The target is the bacterial chemotaxis protein CheW: MIDMTTDDVIERERDRAQSYVVFRLGGEGYALEVMRVQEVLDVLAITEVPGASRCLLGVINLRGHVVPVYDLRIPFGLPVDPKPARAPSVLIVETEAGNDSEVTGLLVDRVSDVLEFAPDEVQPSPQLGLGKTTPFVRGLIRHQDAFLLVLDVDRVFSVLASINGGGV

The starting design is an 86-residue helical minibinder: SLLKKIIKKMIEILEEMIKEIYADAKKKGYPKKDIRNLEFHLSSIQDIKKLKDEKLQLLKIAIIALRLLKRFPRVAEKFLKRKAAQ

In silico complex, binder last:
Amino acid sequence: MIDMTTDDVIERERDRAQSYVVFRLGGEGYALEVMRVQEVLDVLAITEVPGASRCLLGVINLRGHVVPVYDLRIPFGLPVDPKPARAPSVLIVETEAGNDSEVTGLLVDRVSDVLEFAPDEVQPSPQLGLGKTTPFVRGLIRHQDAFLLVLDVDRVFSVLASINGGGV
Amino acid sequence: SLLKKIIKKMIEILEEMIKEIYADAKKKGYPKKDIRNLEFHLSSIQDIKKLKDEKLQLLKIAIIALRLLKRFPRVAEKFLKRKAAQ
Repeated sequence: MIDMTTDDVIERERDRAQSYVVFRLGGEGYALEVMRVQEVLDVLAITEVPGASRCLLGVINLRGHVVPVYDLRIPFGLPVDPKPARAPSVLIVETEAGNDSEVTGLLVDRVSDVLEFAPDEVQPSPQLGLGKTTPFVRGLIRHQDAFLLVLDVDRVFSVLASINGGGV
Repeated sequence: SLLKKIIKKMIEILEEMIKEIYADAKKKGYPKKDIRNLEFHLSSIQDIKKLKDEKLQLLKIAIIALRLLKRFPRVAEKFLKRKAAQ
């Protein structure tokens, strides 16, 4: 049996490092694992869907595929800038539902970067203190002079599915 | 510009890598989810070619490359070694 040393533990943590898409939403910094992000789009036009839920902005045509786009600022209680300096972006995020890979668009203020963080750089999220975003944040990453809120995509999709399935 | 030429070269290499992984995936019967993700990337790379925003091109290239290297490390590494030998 091979004993693990402190150096071996550090190397294993680095080997498990993950890349994150870093983005802004409602003036806050967020991170989402790159393996969940299929694509980043500049938003040109979103076709509104009559009677859609409060947070469903509409759909876009992505190379012949109809992709729903949600504005997470609404369920998160985040500010919406009526005249933003930059056009927003859409993160195309894969769902884990079934064998059919469905994608969902998440409207964000902008995508800032792709950065790498080890698992030990992801701090536990407080149970309270993030307002309406608390249930959707699974961790915090200290980056420069601020924290990035690590988004729990599975939790977000669970809530979005419940909203769409629950009504008009 | 020199940056525009570098981006064009990065896109060409990335597209070639995606195609090689896709061919291997079809031959070996990778899970359907992996096949569809690779097809999505092949489509997305065509849109990247048309972009004028070089920062956005670099961001999109980085996302695809990182996903390929993480998901298909052996085929992607073999491709990169062969490409470097050329």

The site on CheW consists mostly of strands, with a helical stretch at Val34 and Met35. It offers nonpolar side chains such as Val21, Val40, Leu62 and Val114, alongside the polar Gln38, the acidic Glu39, Asp42, Glu94 and Asp100, and the basic Arg63. The binder meets this surface chiefly with its second and third helices.

All structures and effects on binding described here are computed predictions, and none is a laboratory measurement. Each variant is compared with its parent, the best design up to that point.

## Variant 1: R67M

Arg67, on the binder's third helix, lies against the target's Val34, Met35 and Val37, hydrogen-bonds to their backbone and forms a salt bridge with Glu94. With R67M installed, the design is predicted to be an inferior binder. It no longer has a reliable placement on CheW. Methionine is long enough to pack, but the missing charge and hydrogen-bond donors probably matter more. Arg67 stays.

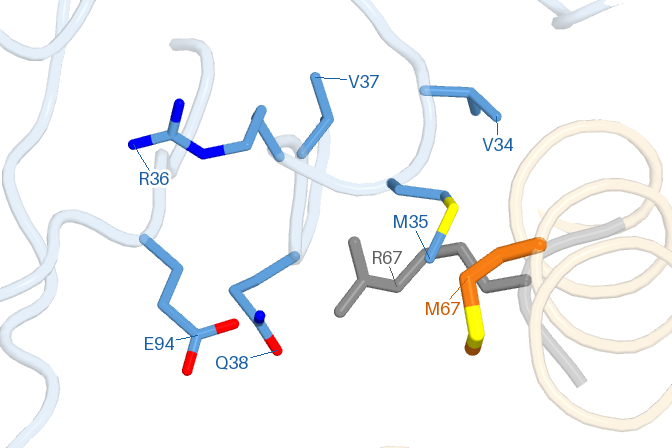
R67M is shown with the old side chain in gray, the new one in orange, and target residues Val34 through Gln38 and Glu94 in blue. In every panel, a dashed line is a polar contact in that particular model; the text counts only contacts that most of the models share.

## Variant 2: N37Y

Asn37, on the binder's second helix, hydrogen-bonds to the target's Gln38. One would expect the N37Y variant to bind more weakly than its parent. Its position on the target becomes uncertain, perhaps because a bulky ring fits poorly where a short amide sat. Asn37 is kept.

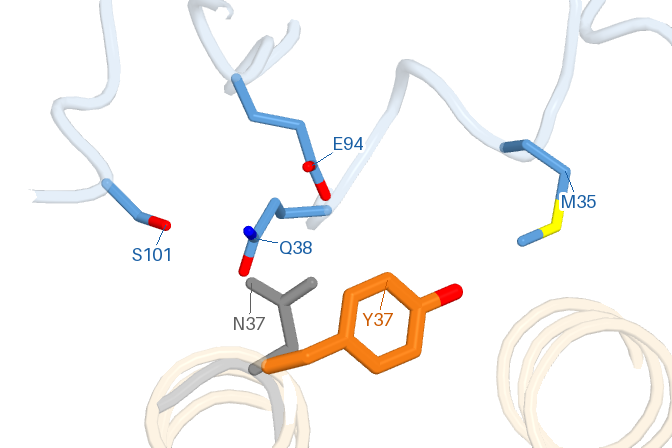
N37Y is overlaid on the parent's pose, with target residues Met35, Gln38, Glu94 and Ser101.

## Variant 3: F40L

The binder's Phe40, also on the second helix, rests against the target's Gln38, Glu39 and Leu62. Predicted binding strength for F40L is lower than for the parent. No dependable arrangement of the complex emerges. Leucine is still hydrophobic, so the likely loss is the size and flat face of the ring. The mutation is dropped.

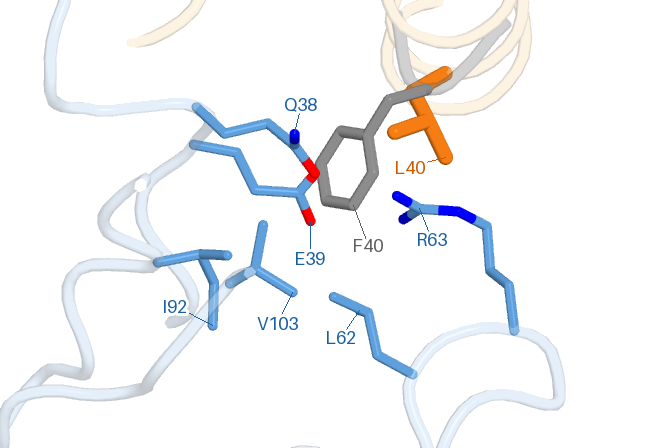
F40L is shown with target residues Gln38, Glu39, Leu62, Arg63, Ile92 and Val103.

## Variant 4: K33R

Lys33, early in the binder's second helix, only grazes the target's Ser101. With K33R in place, the model predicts a poorer binder. The variant does not dock convincingly, although it keeps the positive charge. So marginal a contact does not explain the result, and the parent stands.

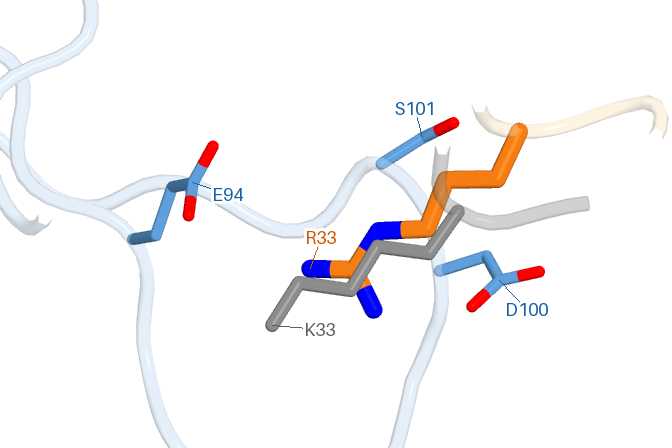
K33R is shown with target residues Glu94, Asp100 and Ser101.

## Variant 5: S44A

Ser44, on the binder's second helix, is in light contact with the target's Glu39 and Arg63. One would expect S44A to bind more tightly than the parent. Ala44 brushes the same residues, so no new contact accounts for the gain. Alanine favors helices more than serine does and may steady this part of the binding face. This variant becomes the parent.

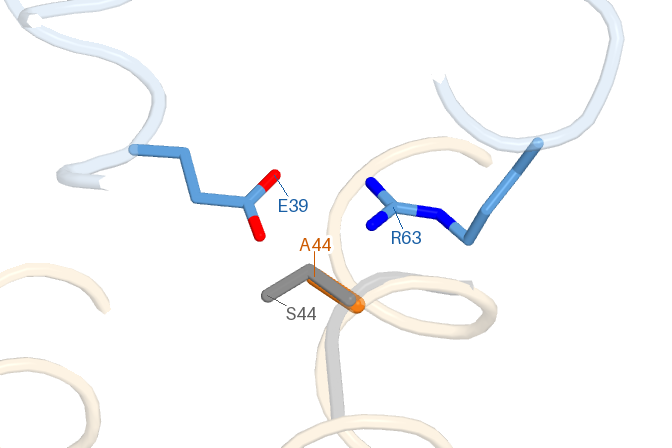
S44A is shown with target residues Glu39 and Arg63.

## Variant 6: L56M

Leu56, near the start of the binder's third helix, leans on the target's Asp42. Computed binding strength for L56M is higher than for the parent. Met56 has the same partner, and its flexible, unbranched chain may settle more comfortably against this polar spot. L56M is carried forward.

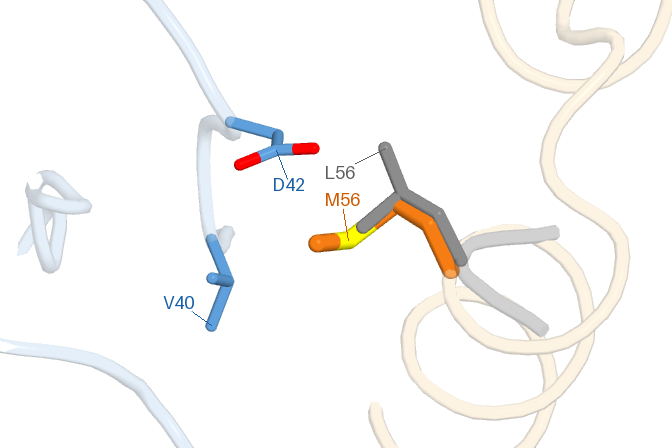
L56M is shown with target residues Val40 and Asp42.

## Variant 7: D47G

Asp47, on the binder's second helix, lies against the target's Arg63 in a salt bridge, though it is also near the like-charged Glu39. With D47G installed, the design is expected to be a weaker binder. Gly47 makes no lasting contact. Elsewhere, binder Arg36 gains a hydrogen bond to target Ser101, while binder Ile63 and Arg67 lose their packing against target Val40 and Val34, respectively. Losing the salt bridge, and perhaps loosening the helix, seems to outweigh any relief from repulsion. Asp47 stays.

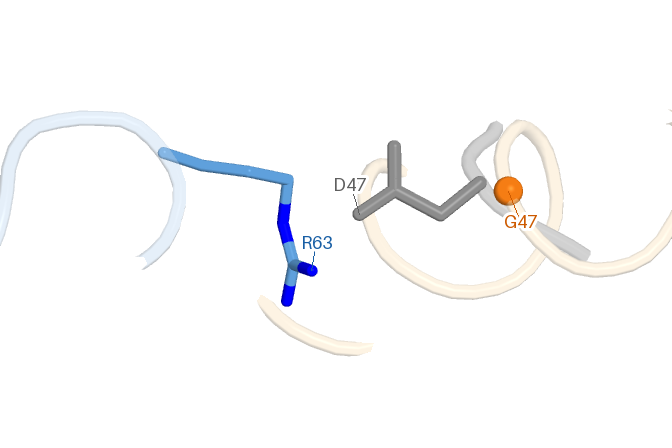
D47G is shown with the target's Arg63.

## Variant 8: R71L

In this parent, Arg71 at the end of the third helix just reaches the target's Met35. One would expect R71L to bind about as tightly as the parent. Leu71 packs against that methionine, but binder Arg67 loses its packing and backbone hydrogen bond with target Val34. The gain and loss may cancel, and the mutation is not kept.

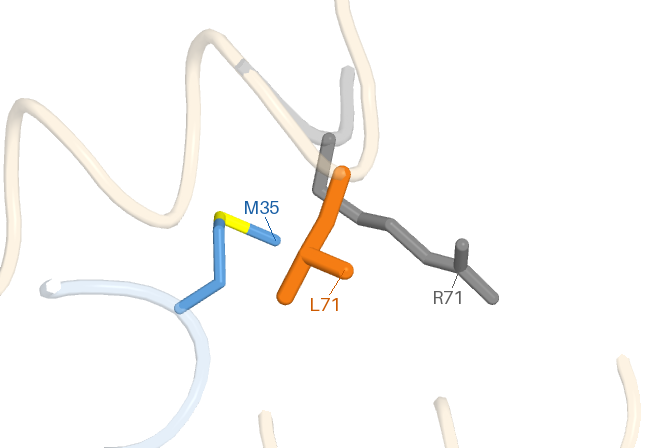
R71L is shown with the target's Met35.

## Variant 9: E77K

Glu77, on the binder's fourth helix, has no persistent contact with CheW. Predicted binding strength for E77K is above that of the parent. Lys77 has no steady partner either, although binder Arg71 now packs against target Met35. The effect appears indirect: reversing the charge may suit a largely acidic target or alter interactions within the binder. E77K joins the parent.

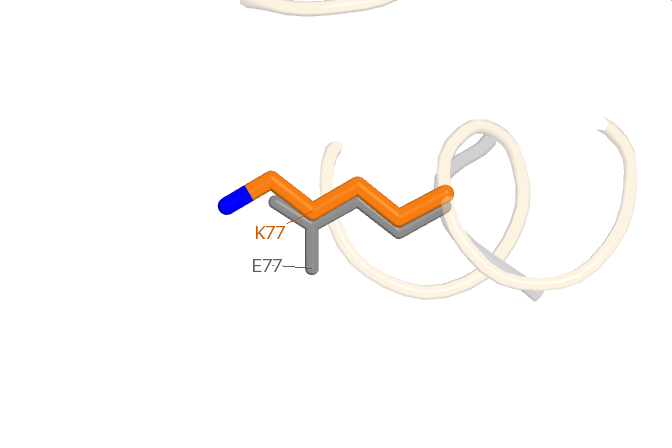
E77K is shown with no target residue near enough to draw.

## Variant 10: S43T

Ser43, on the binder's second helix, touches the target's Arg63 and hydrogen-bonds to it. With S43T installed, the design is modelled as a roughly equivalent binder. Threonine also carries a hydroxyl and preserves these interactions, while binder Arg71 loses its packing against target Met35. The extra methyl group seems to offer little, so Ser43 remains.

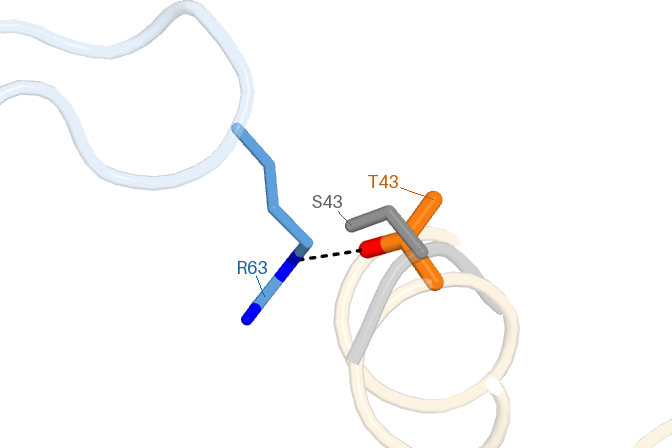
S43T is shown with the target's Arg63.

## Variant 11: K60M

Lys60, on the binder's third helix, forms a salt bridge with the target's Glu39 and a hydrogen bond to the backbone of its Val40. One would expect K60M to bind far more weakly than the parent. The variant has no trustworthy pose. Methionine resembles lysine in shape but lacks its charged amino group, which suggests that this group anchors the helix to the target strand. Lys60 is retained.

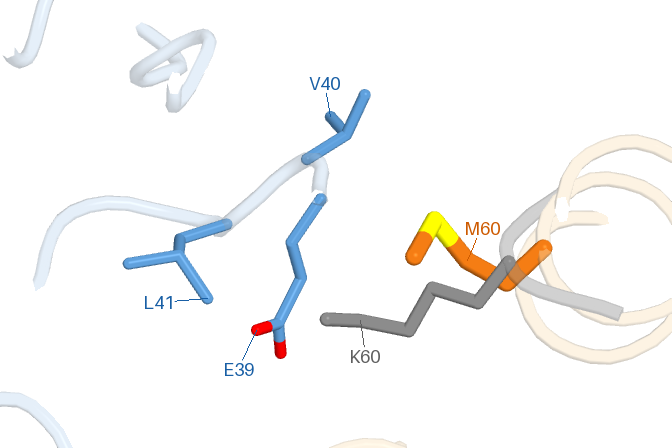
K60M is overlaid on the parent's pose, with target residues Glu39, Val40 and Leu41.

## Variant 12: R71P

The binder's Arg71 lies against the target's Met35 in the current parent. Modelled binding strength for R71P falls below the parent's. Pro71 still touches that methionine, so lost packing is an unlikely cause. Because leucine is tolerated here, the probable trouble is proline's constrained backbone and missing amide hydrogen, which can distort the end of the helix. The parent is unchanged.

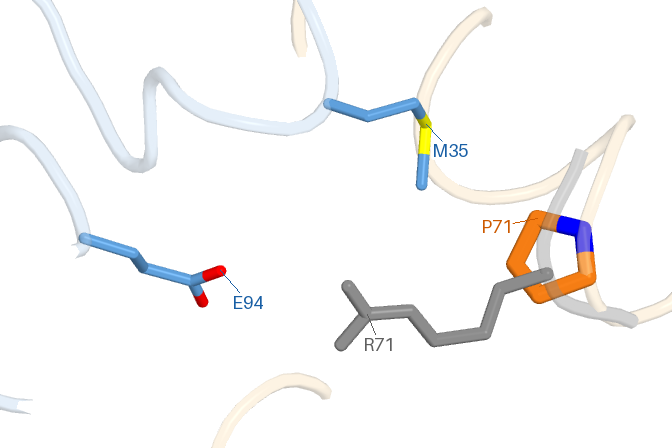
R71P is shown with target residues Met35 and Glu94.

## Variant 13: F40W

The binder's Phe40 presents its ring to the target's Gln38, Glu39 and Leu62. With F40W installed, the design is predicted to be a superior binder. Trp40 still packs against target Gln38 and Leu62, extends to His65, Ile92 and Val103, and hydrogen-bonds to Glu39. Target Gln38 now hydrogen-bonds with binder Arg67 instead of Asn37, and binder Arg71 eases away from target Met35.

The predicted order at this position is leucine, then phenylalanine, then tryptophan, from weakest to strongest. The patch thus appears to reward a broad aromatic surface, and the indole NH adds a donor that the other two lack. F40W is carried forward.

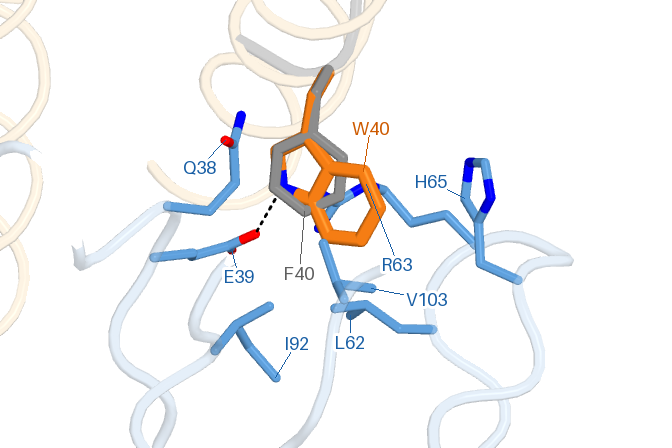
F40W is shown with target residues Gln38, Glu39, Leu62, Arg63, His65, Ile92 and Val103.

## Variant 14: L59I

Leu59, on the binder's third helix, sits against the target's Val111 and Asp113. One would expect L59I to hold the target more tightly than the parent does. Ile59 keeps these partners, and the changes lie elsewhere. Binder Lys55 gains a hydrogen bond to the backbone of target Ser112, and binder Ala62 and Leu66 meet target Val114 and Val34, respectively. Packing is lost between binder Asp47 and target Arg63, and between binder Ile63 and target Val34. The different branching may reseat the helix along the strand. This variant is the new parent.

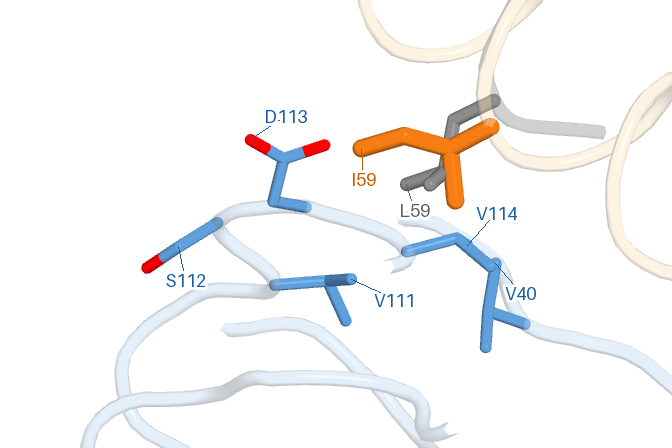
L59I is shown with target residues Val40 and Val111 through Val114.

## Variant 15: R74Q

Arg74, on the binder's fourth helix, forms a salt bridge with the target's Asp7. Predicted binding strength for R74Q is about level with the parent. Gln74 finds no regular partner, which suggests that this peripheral charge pair contributes little, as is common where water competes. The parent keeps Arg74.

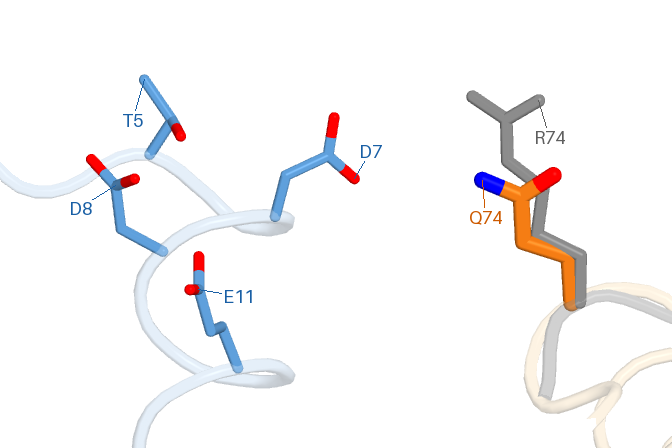
R74Q is shown with target residues Thr5, Asp7, Asp8 and Glu11.

## Variant 16: S43D

The binder's Ser43 hydrogen-bonds to the target's Arg63. With S43D in place, the model predicts a comparable binder. Asp43 touches the arginine but forms neither that hydrogen bond nor a salt bridge. Binder Arg36 gains a salt bridge to target Asp100, while binder Arg71 loses one to target Glu94. Position 43 seems tolerant of small polar residues, and the serine stays.

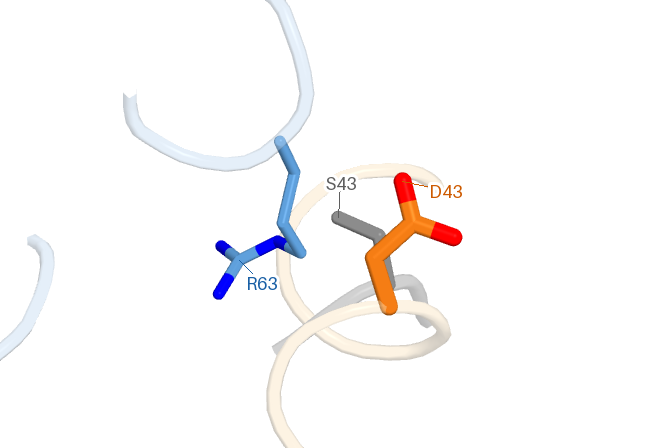
S43D is shown with the target's Arg63.

## Variant 17: P73Q

Pro73, on the binder's fourth helix, does not consistently touch CheW. One would expect P73Q to bind about as well as the parent. Gln73 likewise lacks a partner. Binder Asn37 and Arg71 gain polar interactions with target Asp100, and binder Leu66 meets target Ser19, but binder Trp40 and Arg67 lose packing against target Val103 and Val34, respectively. These shifts may balance out, and the mutation is left behind.

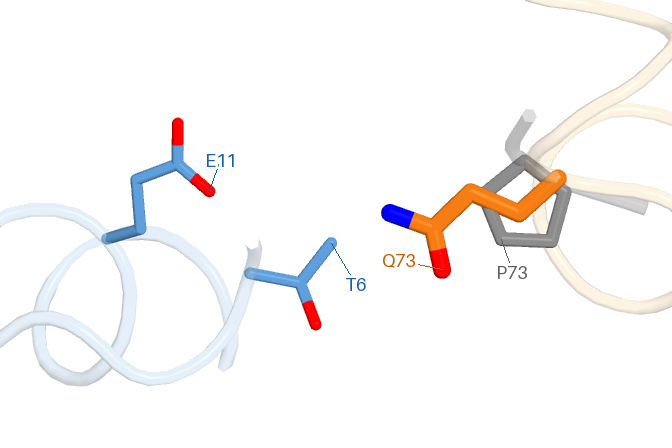
P73Q is shown with target residues Thr6 and Glu11.

## Variant 18: R36E

Arg36, on the binder's second helix, skims the target loop at Asp100 and Ser101. Computed binding strength for R36E is lower than for the parent. Glu36 has no stable contact, although binder Met56 regains packing against target Asp42. A negative charge is probably unwelcome beside the loop's aspartate, with which the arginine pairs in some of the models. The binder keeps Arg36.

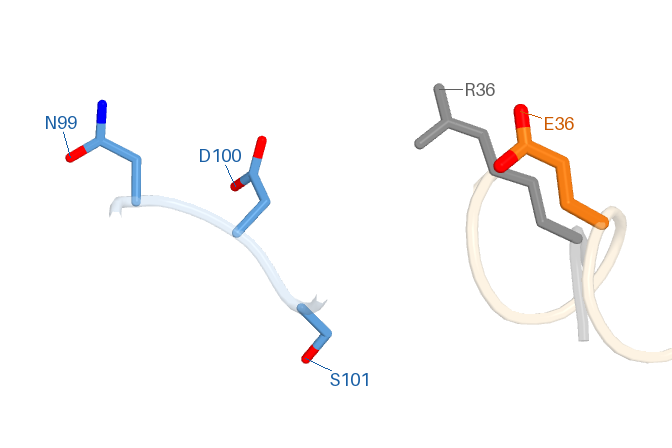
R36E is shown with target residues Asn99, Asp100 and Ser101.

## The final design

The best design carries F40W, S44A, L56M, L59I and E77K, and it is predicted to bind far better than the start.

Its sequence is: SLLKKIIKKMIEILEEMIKEIYADAKKKGYPKKDIRNLEWHLSAIQDIKKLKDEKMQLIKIAIIALRLLKRFPRVAKKFLKRKAAQ

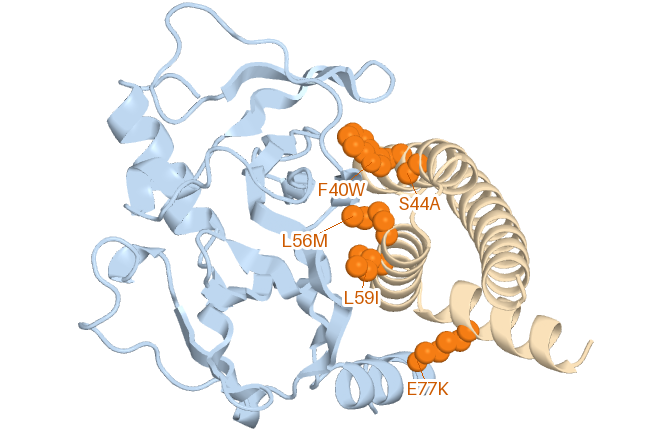
The final complex is shown with CheW in pale blue, the binder in pale orange, and side chains that differ from the start as orange spheres.

## What CheW wants from a binder

The predictions favor an interface built on binder positions 40, 60 and 67. Position 40 does best with a large aromatic, tryptophan, covering the target patch around Leu62, Ile92 and Val103. Positions 60 and 67 call for long, positive hydrogen-bond donors: Lys60 and Arg67 pair with the target's Glu39 and Glu94, respectively, and also grip its backbone.

Around these, the models prefer isoleucine at binder position 59 against the target strand at Val111, methionine at 56, alanine at 44 and lysine at 77. They also favor keeping the binder's Lys33, Arg36 and Asn37, along with Asp47 opposite the target's Arg63. Binder positions 43, 73 and 74 accept the substitutions tried, and 71 accepts leucine.

The predictions argue against methionine in place of either charged anchor, above all Lys60. They also disfavor leucine at binder position 40, tyrosine at 37, arginine at 33, an acid at 36, and the helix-disrupting glycine at 47 and proline at 71.